Engineer: The target is bacterial TsaB, the type 1 dimerization subunit of the tRNA (adenosine(37)-N6)-threonylcarbamoyltransferase complex.

Target sequence: MSTAEPLLLYIETSTEVCSVAISSSDVVLYRKIVREPKAHARIIAPMIEDLFKEVGFGIEKCDAVVVSEGPGSYTGLRVGVALAKGLCFASRKPLISVGSLDLLANLASDIVLSQKSSQEYSGVESIVPMIDARRMEVYTATYTKDAQRLTPVEALVVDENSFAVLLSKGVTLFCGDGSAKVSTIIDHPNAKFLSIDSIAEGMVKRAVTKFREGLFEDVAYFEPFYLKDFRAGVSKRGPLNMKSR

Starting minibinder: MSPIQKLVTLMAEIVRSYLKKNPNATWKELKEDLESYIPDFKKEFPEVSEDEIITVIAVVIIFQ

The two are predicted to dock like this:
């Protein structure tokens, strides 16, 4: 695909926040965000309809559908992926996936870089997005301040020493809905916390890149990244697939 | 064809048949008609959750 300004539809359902958006290249045209727990299946189609009404065109004008692949809420991910696959099948549009931690890292990076003279986020060297995985477990990975991923995505049981080495090296920004419970156990001068939601806009940069590189998913058989079900380390496409993550 | 693709196809046919008999049907009426088939969809597609079925109903209605 070599469209100069691709029109992309975004679907993010990996957390209790339901978010959809449309962009022209890297510019968000319209977005809808609903914070209603356990309502994703019921509300998401009206949200999409409202998006298309507001922009004045339908899915036939979109060049691809973008979905958050996870990790995250099992039931939320199934809803978002079913929607994206259904839309792609019915419209013959390609499917793009973006990792849920990648999108949080990008949102945080945008804040850090736009406020780098701010005392609050001065000197941030690392970004650690976190998605709640129940109890003291989070889905997480470590990123540079420019949102380049440094470690694989993992499910981590967090304790006070989990990030000791990273914190000894520099200022680390924790973010996402998993970070609130971490803030109660980590007390370090280099630990900063940012309250942000997993919203569709965080996928834009990576999705536009994937679109221009032609990196599309198999619409028929794409599945969410079910991190806890994906333990074998084999190639992933279908029920069990491994790719370095 | 994946289970989701089969469901989209099946539901689209159900809607087309319903609209032949009810040409002025609203979105709500289409949704309620498709929802009346959820027990049958669950039997035919046991690996597809009810939330996924509801989501596919929404997809089909968007394209009407």
């Amino acid at each position: 695909m070599s469209t100069a300004e691709p029109l992309l539809l975004y679907i993010e359902t990996s957390t209790e926040v339901c978010s959809v958006a449309i962009s022209s290249s890297d510019v968000v045209l319209y977005r809808k965000i609903v914070r209603e727990p356990k309502a994703h299946a019921r509300i998401i189609a009206p949200m999409i309809e409202d998006l298309f009404k507001e922009v004045g065109f339908g899915i036939e004008k979109c060049d691809a559908v973008v979905v958050s692949e996870g990790p995250g809420s099992y039931t939320g991910l199934r809803v978002g992926v079913a929607l994206a696959k259904g839309l792609c099948f019915a419209s013959r549009k390609p499917l793009i996936s973006v990792g849920s931690l990648d999108l949080l890292a990008n949102l945080a990076s945008d804040i850090v870089l736009s406020q780098k003279s701010s005392q609050e986020y001065s000197g941030v060297e690392s970004i650690v997005p976190m998605i709640d995985a129940r109890r003291m477990e989070v889905y997480t990975a470590t990123y540079t301040k420019d949102a380049q991923r440094l470690t694989p995505v993992e499910a981590l049981v967090v304790d006070e020493n989990s990030f000791a080495v990273l914190l000894s090296k520099g200022v680390t920004l924790f973010c996402g809905d998993g970070s609130a419970k971490v803030s109660t156990i980590i007390d370090h001068p280099n630990a900063k916390f940012l309250s942000i939601d997993s919203i569709a806009e965080g996928m834009v940069k990576r999705a536009v890149t994937k679109f221009r590189e032609g990196l599309f998913e198999d619409v028929a058989y794409f599945e969410p990244f079910y991190l806890k079900d994906f333990r074998a380390g084999v190639s992933k496409r279908g029920p069990l697939n491994m790719k370095s993550r | 064809m994946s289970p989701i693709q089969k469901l989209v196809t099946l539901m689209a046919e159900i809607v087309r048949s319903y609209l032949k008999k009810n040409p002025n049907a609203t979105w709500k009426e289409l949704k309620e008609d498709l929802e009346s088939y959820i027990p049958d969809f669950k039997k035919e597609f046991p690996e597809v959750s009810e939330d996924e079925i509801i989501t596919v109903i929404a997809v089909v209605i968007i394209f009407q």

Analyst: Every structure here, and every judgment of whether binding rises, falls or holds, is computed rather than measured.

Engineer: Evaluate F63->M in the binder's helix 3: better binder, worse binder, or equivalent?

Analyst: A better binder, as predicted. The starting design has no reliable placement on the target, whereas M63 rests against target I59, A90 and S91. Flexible, nonpolar methionine plausibly suits this largely hydrophobic patch, though there are no earlier contacts to compare. This becomes the best design so far.

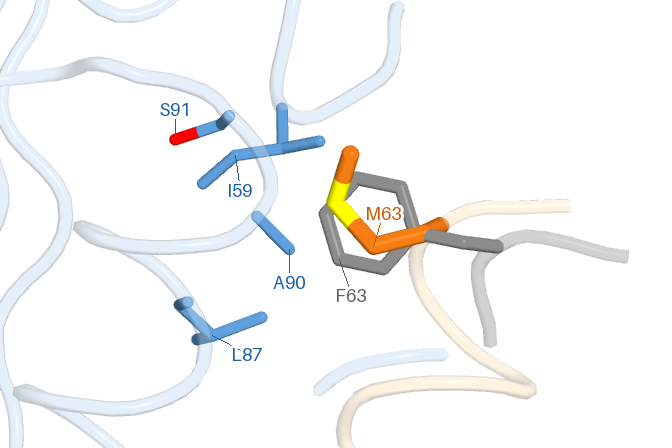
F63->M beside target I59, L87, A90 and S91, with the old side chain gray, the new one orange and target residues blue. These views use one predicted model apiece and draw its polar contacts as dashes; a bond that most other predictions lack is treated as absent in the text.

Engineer: Which direction does affinity move with V56->L and A58->G, both in helix 3?

Analyst: Sharply upward in the prediction, and both are kept. V56 has no consistent contact, while the longer L56 grazes target A82 and G86. G58 eases away from target A45. Binder S2 and Q5 gain target A220 and binder I4 gains target A82, while binder W27 and T55 lose target E49 and A82, respectively. The binder may be settling differently, but neither substitution can take sole credit.

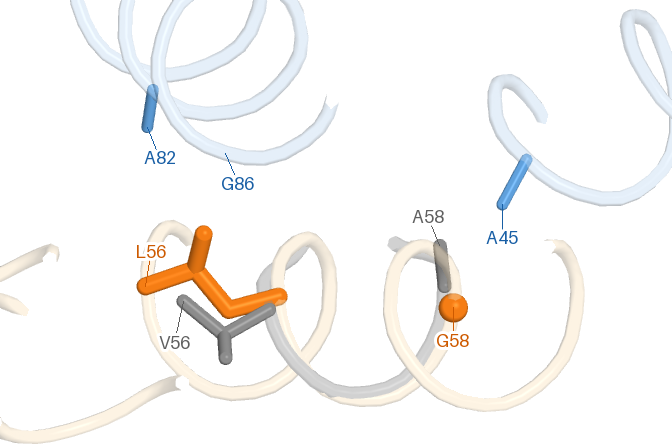
V56->L and A58->G with target A45, A82 and G86.

Engineer: By your best estimate, do T9->Y in helix 1 and T55->F and I62->M in helix 3 strengthen, weaken or preserve binding?

Analyst: They weaken it greatly, by this estimate, leaving no dependable binding mode. Beforehand, T9 brushes target F89, T55 meets target L83, and I62 nestles among target A45, I48, E49 and L87. The new aromatic rings may crowd the interface, though the three effects cannot be separated. None is kept.

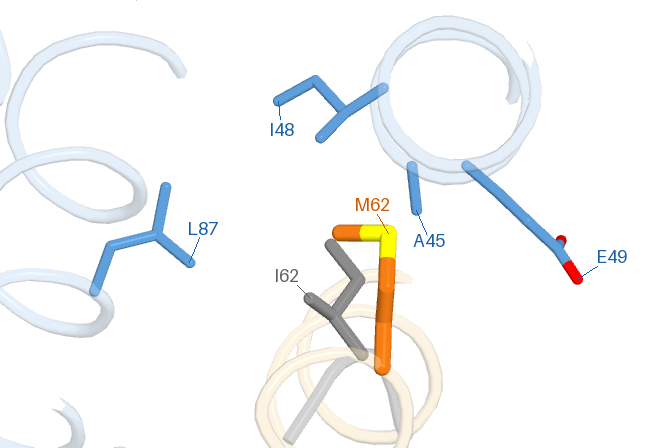
I62->M with target A45, I48, E49 and L87.

Engineer: State whether Q5->L in helix 1 is favourable or unfavourable for binding.

Analyst: Unfavourable, as modelled, so Q5 stays. Both side chains lie against target F89 and A220, and binder L56 even gains packing with target A82, so the contacts don't explain the decline. Glutamine's polar tip may suit this spot better.

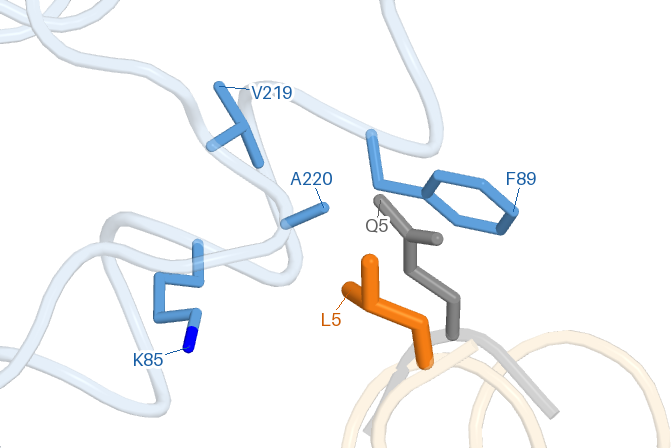
Q5->L with target K85, F89, V219 and A220.

Engineer: Does the variant with I4->L in helix 1, plus L56->M and I62->R, lose affinity?

Analyst: Yes, a large loss is predicted, with no trustworthy placement, and it is set aside. In the best design so far, I4 contacts target A82, L56 skims target A82 and G86, and I62 covers the patch around target I48. Arginine's charge may be unwelcome on that mostly nonpolar surface despite target E49, but the other substitutions could contribute.

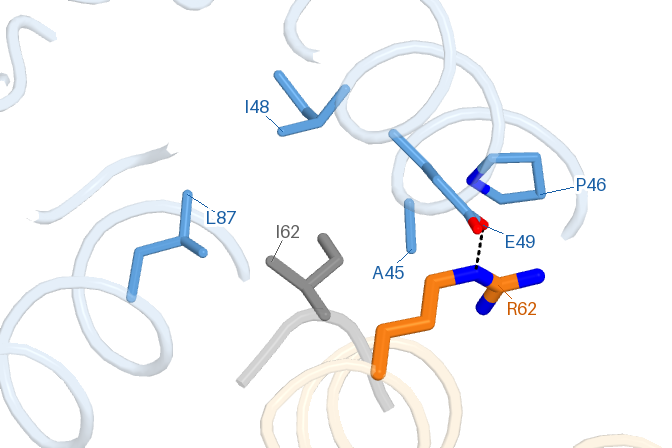
I62->R with target A45, P46, I48, E49 and L87.

Engineer: Is W27->K in helix 2, with V48->I in a loop and M63->F, an upgrade?

Analyst: Yes, a predicted upgrade, and all three carry forward. Where W27 has no stable partner, K27 forms a salt bridge with target E49. Binder I48 just reaches target R78, unlike valine. F63 keeps methionine's contacts and adds target L87, which binder I62 gives up, while binder I54 gains target R42. The charge pairing plausibly helps, and this combined result doesn't show that phenylalanine itself beats methionine.

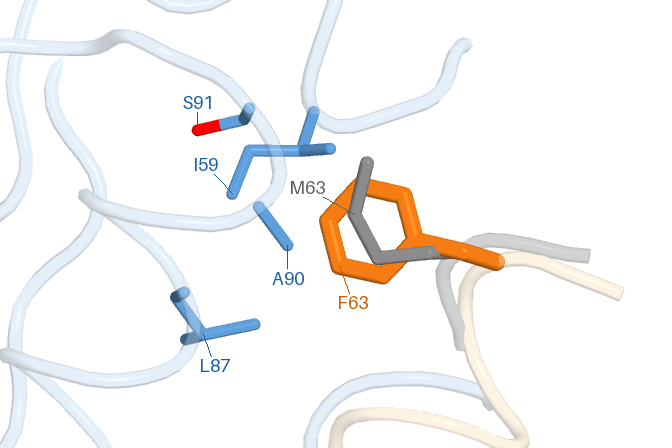
M63->F with target I59, L87, A90 and S91.

Engineer: Evaluate Q5->I with I61->K in helix 3: better, worse, or equivalent?

Analyst: A far worse binder, as computed, so both are dropped. K61 turns a faint contact with target E49 into a salt bridge. However, I5 keeps target F89 but loses A220, and binder I4 loses target A82 and K85. An added salt bridge apparently need not make up for lost packing along helix 1.

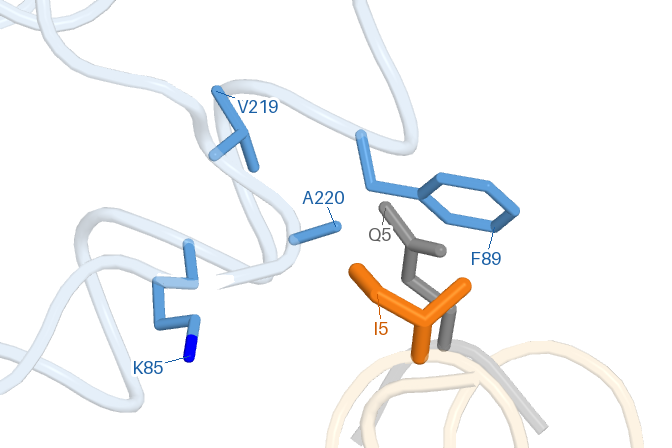
Q5->I with target K85, F89, V219 and A220.

Engineer: Which way does affinity move with E52->M in helix 3?

Analyst: Steeply downward, by prediction. Methionine still lies against target R78 and A82 but cannot make glutamate's salt bridge with R78. Binder Q5 also loses target A220, and target F89 exchanges binder V8 for I4. This lone substitution suggests that the negative charge matters, and E52 stays.

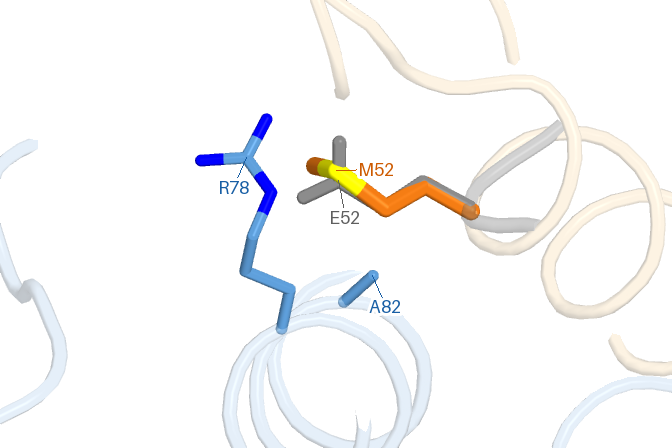
E52->M with target R78 and A82.

Engineer: Would you estimate that S2->M near the binder's N-terminus, with D51->S and L56->W in helix 3, strengthens, weakens or preserves binding?

Analyst: It weakens it severely, by this estimate, and no convincing complex emerges. S2 originally hydrogen-bonds to the backbone of target A220, D51 leans on target A41, and L56 grazes target A82 and G86. Methionine lacks serine's hydroxyl and tryptophan may be too bulky, but the cause is unresolved. All are discarded.

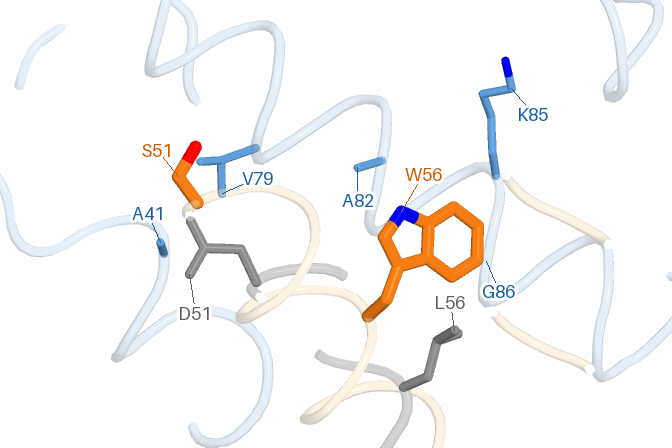
L56->W and D51->S with target A41, V79, A82, K85 and G86.

Engineer: Is E35->R in helix 2, together with G58->A, favourable or unfavourable?

Analyst: Unfavourable in the prediction, so neither stays. R35 loses glutamate's light touch on target R42, while A58, like glycine, only brushes target A45. Binder K27 loses its salt bridge, and binder I54 loses target A41 and R42. Repulsion between the arginines or the extra methyl group could be shifting the binder.

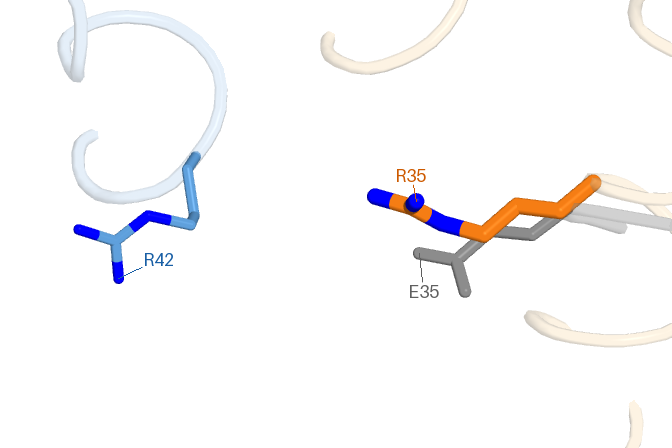
E35->R with target R42.

Engineer: Does the A12->F variant, in helix 1, lose affinity?

Analyst: No, it is predicted to gain affinity. Alanine makes no lasting contact, whereas the phenyl ring reaches target A90. Covering more nonpolar surface probably outweighs the lost contact between binder I54 and target R42. This is now the best design so far.

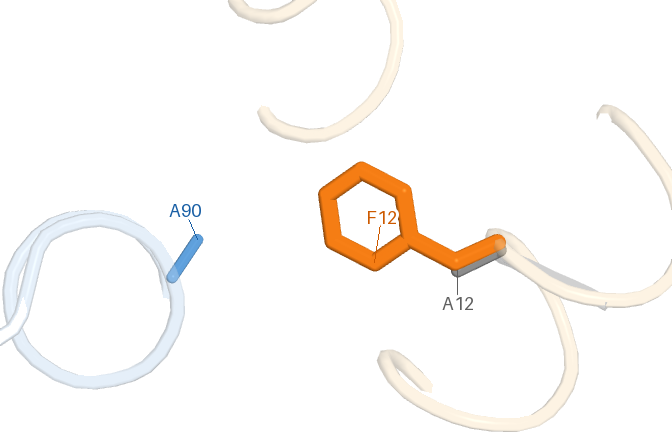
A12->F with target A90.

Engineer: Is V60->T in helix 3 an upgrade?

Analyst: No, more of a sidegrade, as modelled. Neither residue consistently touches the target, and their similar shapes may explain why the hydroxyl is tolerated. V60 remains.

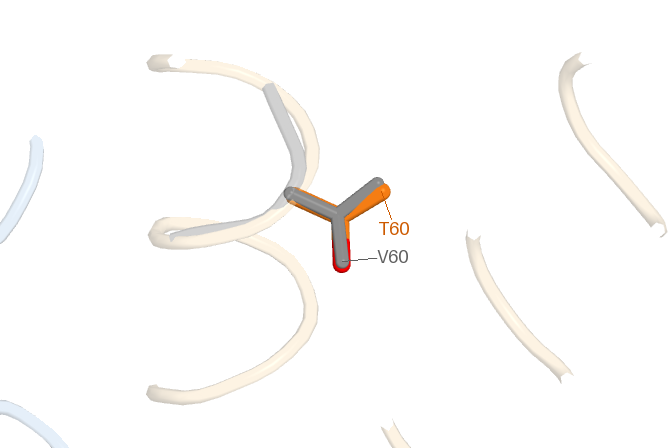
V60->T, with no target residue close enough to be drawn.

Engineer: Evaluate I54->D in helix 3: better binder, worse binder, or equivalent?

Analyst: A much worse binder is expected. Isoleucine sits against target A41, which aspartate scarcely reaches. The substitution probably sacrifices hydrophobic packing and puts a charge beside a nonpolar methyl group. I54 is retained.

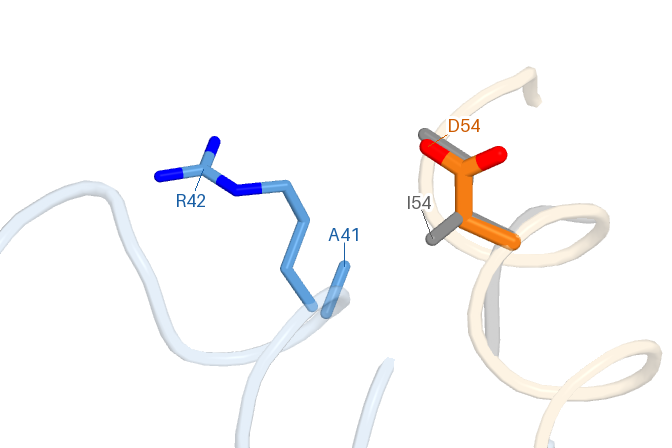
I54->D with target A41 and R42.

Engineer: Where does affinity go with I62->V and F63->E?

Analyst: Far downward, as computed, so neither is adopted. V62 keeps target A45 but loses I48 and E49, and E63 keeps target A90 but loses I59 and S91. Binder I54 regains target R42. Shortening one side chain and charging the other likely undermines this hydrophobic anchor, though their shares are unknown.

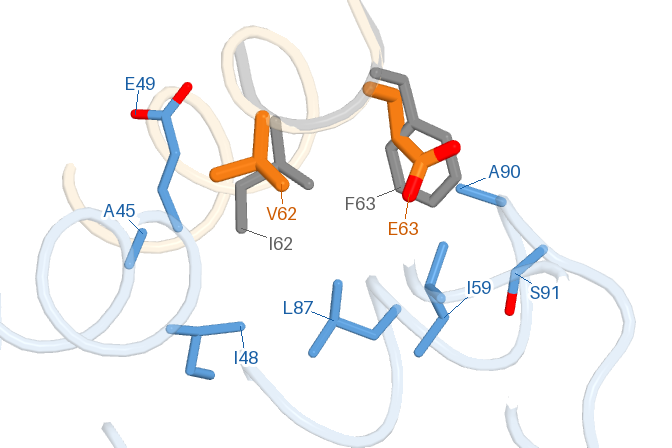
I62->V and F63->E with target A45, I48, E49, I59, L87, A90 and S91.

Engineer: What is your estimate for M1->E at the binder's N-terminus and E44->K in helix 2: is binding strengthened, weakened or preserved?

Analyst: Strengthened, by this estimate, and both are kept. E1 only skims target F89 and Y221, as methionine does, and binder position 44 has no regular partner either way. The contacts don't explain the gain.

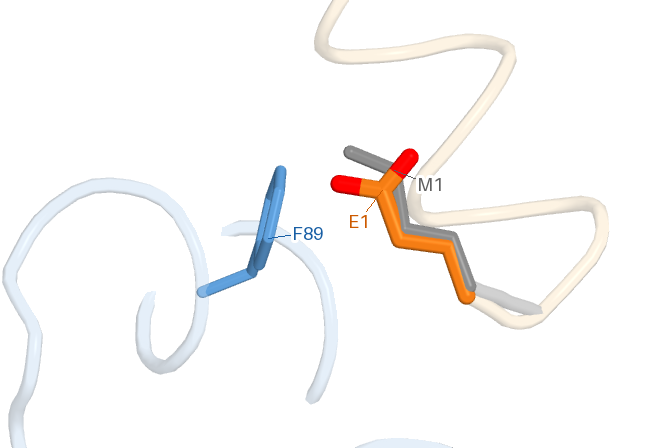
M1->E with target F89.

Engineer: Which design ranks best overall?

Analyst: That variant, which is predicted to bind far better than the start and has a confidently modelled interface. It carries M1->E, A12->F, W27->K, E44->K, V48->I, V56->L and A58->G, with position 63 back to phenylalanine.

Its sequence: ESPIQKLVTLMFEIVRSYLKKNPNATKKELKEDLESYIPDFKKKFPEISEDEIITLIGVVIIFQ

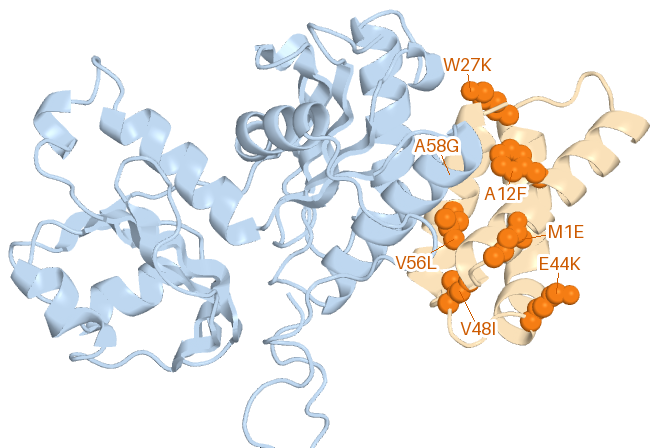
The whole final complex, with the target pale blue, the binder pale orange and side chains that differ from the start as orange spheres.

Engineer: What does this target want from a binder?

Analyst: The predictions favor nonpolar side chains along binder helix 3: I54 on target A41, V59 on target L83, G86 and L87, I62 on target A45, I48 and E49, and phenylalanine or methionine at 63 on target I59, A90 and S91. Helix 1 extends that surface, with I4 on target A82 and K85, V8 on target F89, and an aromatic F12 on target A90.

Around this core, they favor particular polar partners: acidic E52 for target R78, basic K27 for target E49, S2 for the backbone of target A220, and Q5 against target F89 and A220. Single substitutions support the choices at binder positions 5, 12, 52 and 54 most directly.

They disfavor removing the charge at binder position 52, or putting aspartate at 54 or leucine at 5. Less certainly, since those substitutions come in groups, they also argue against charges at 62 or 63 and large aromatic rings at 55 or 56.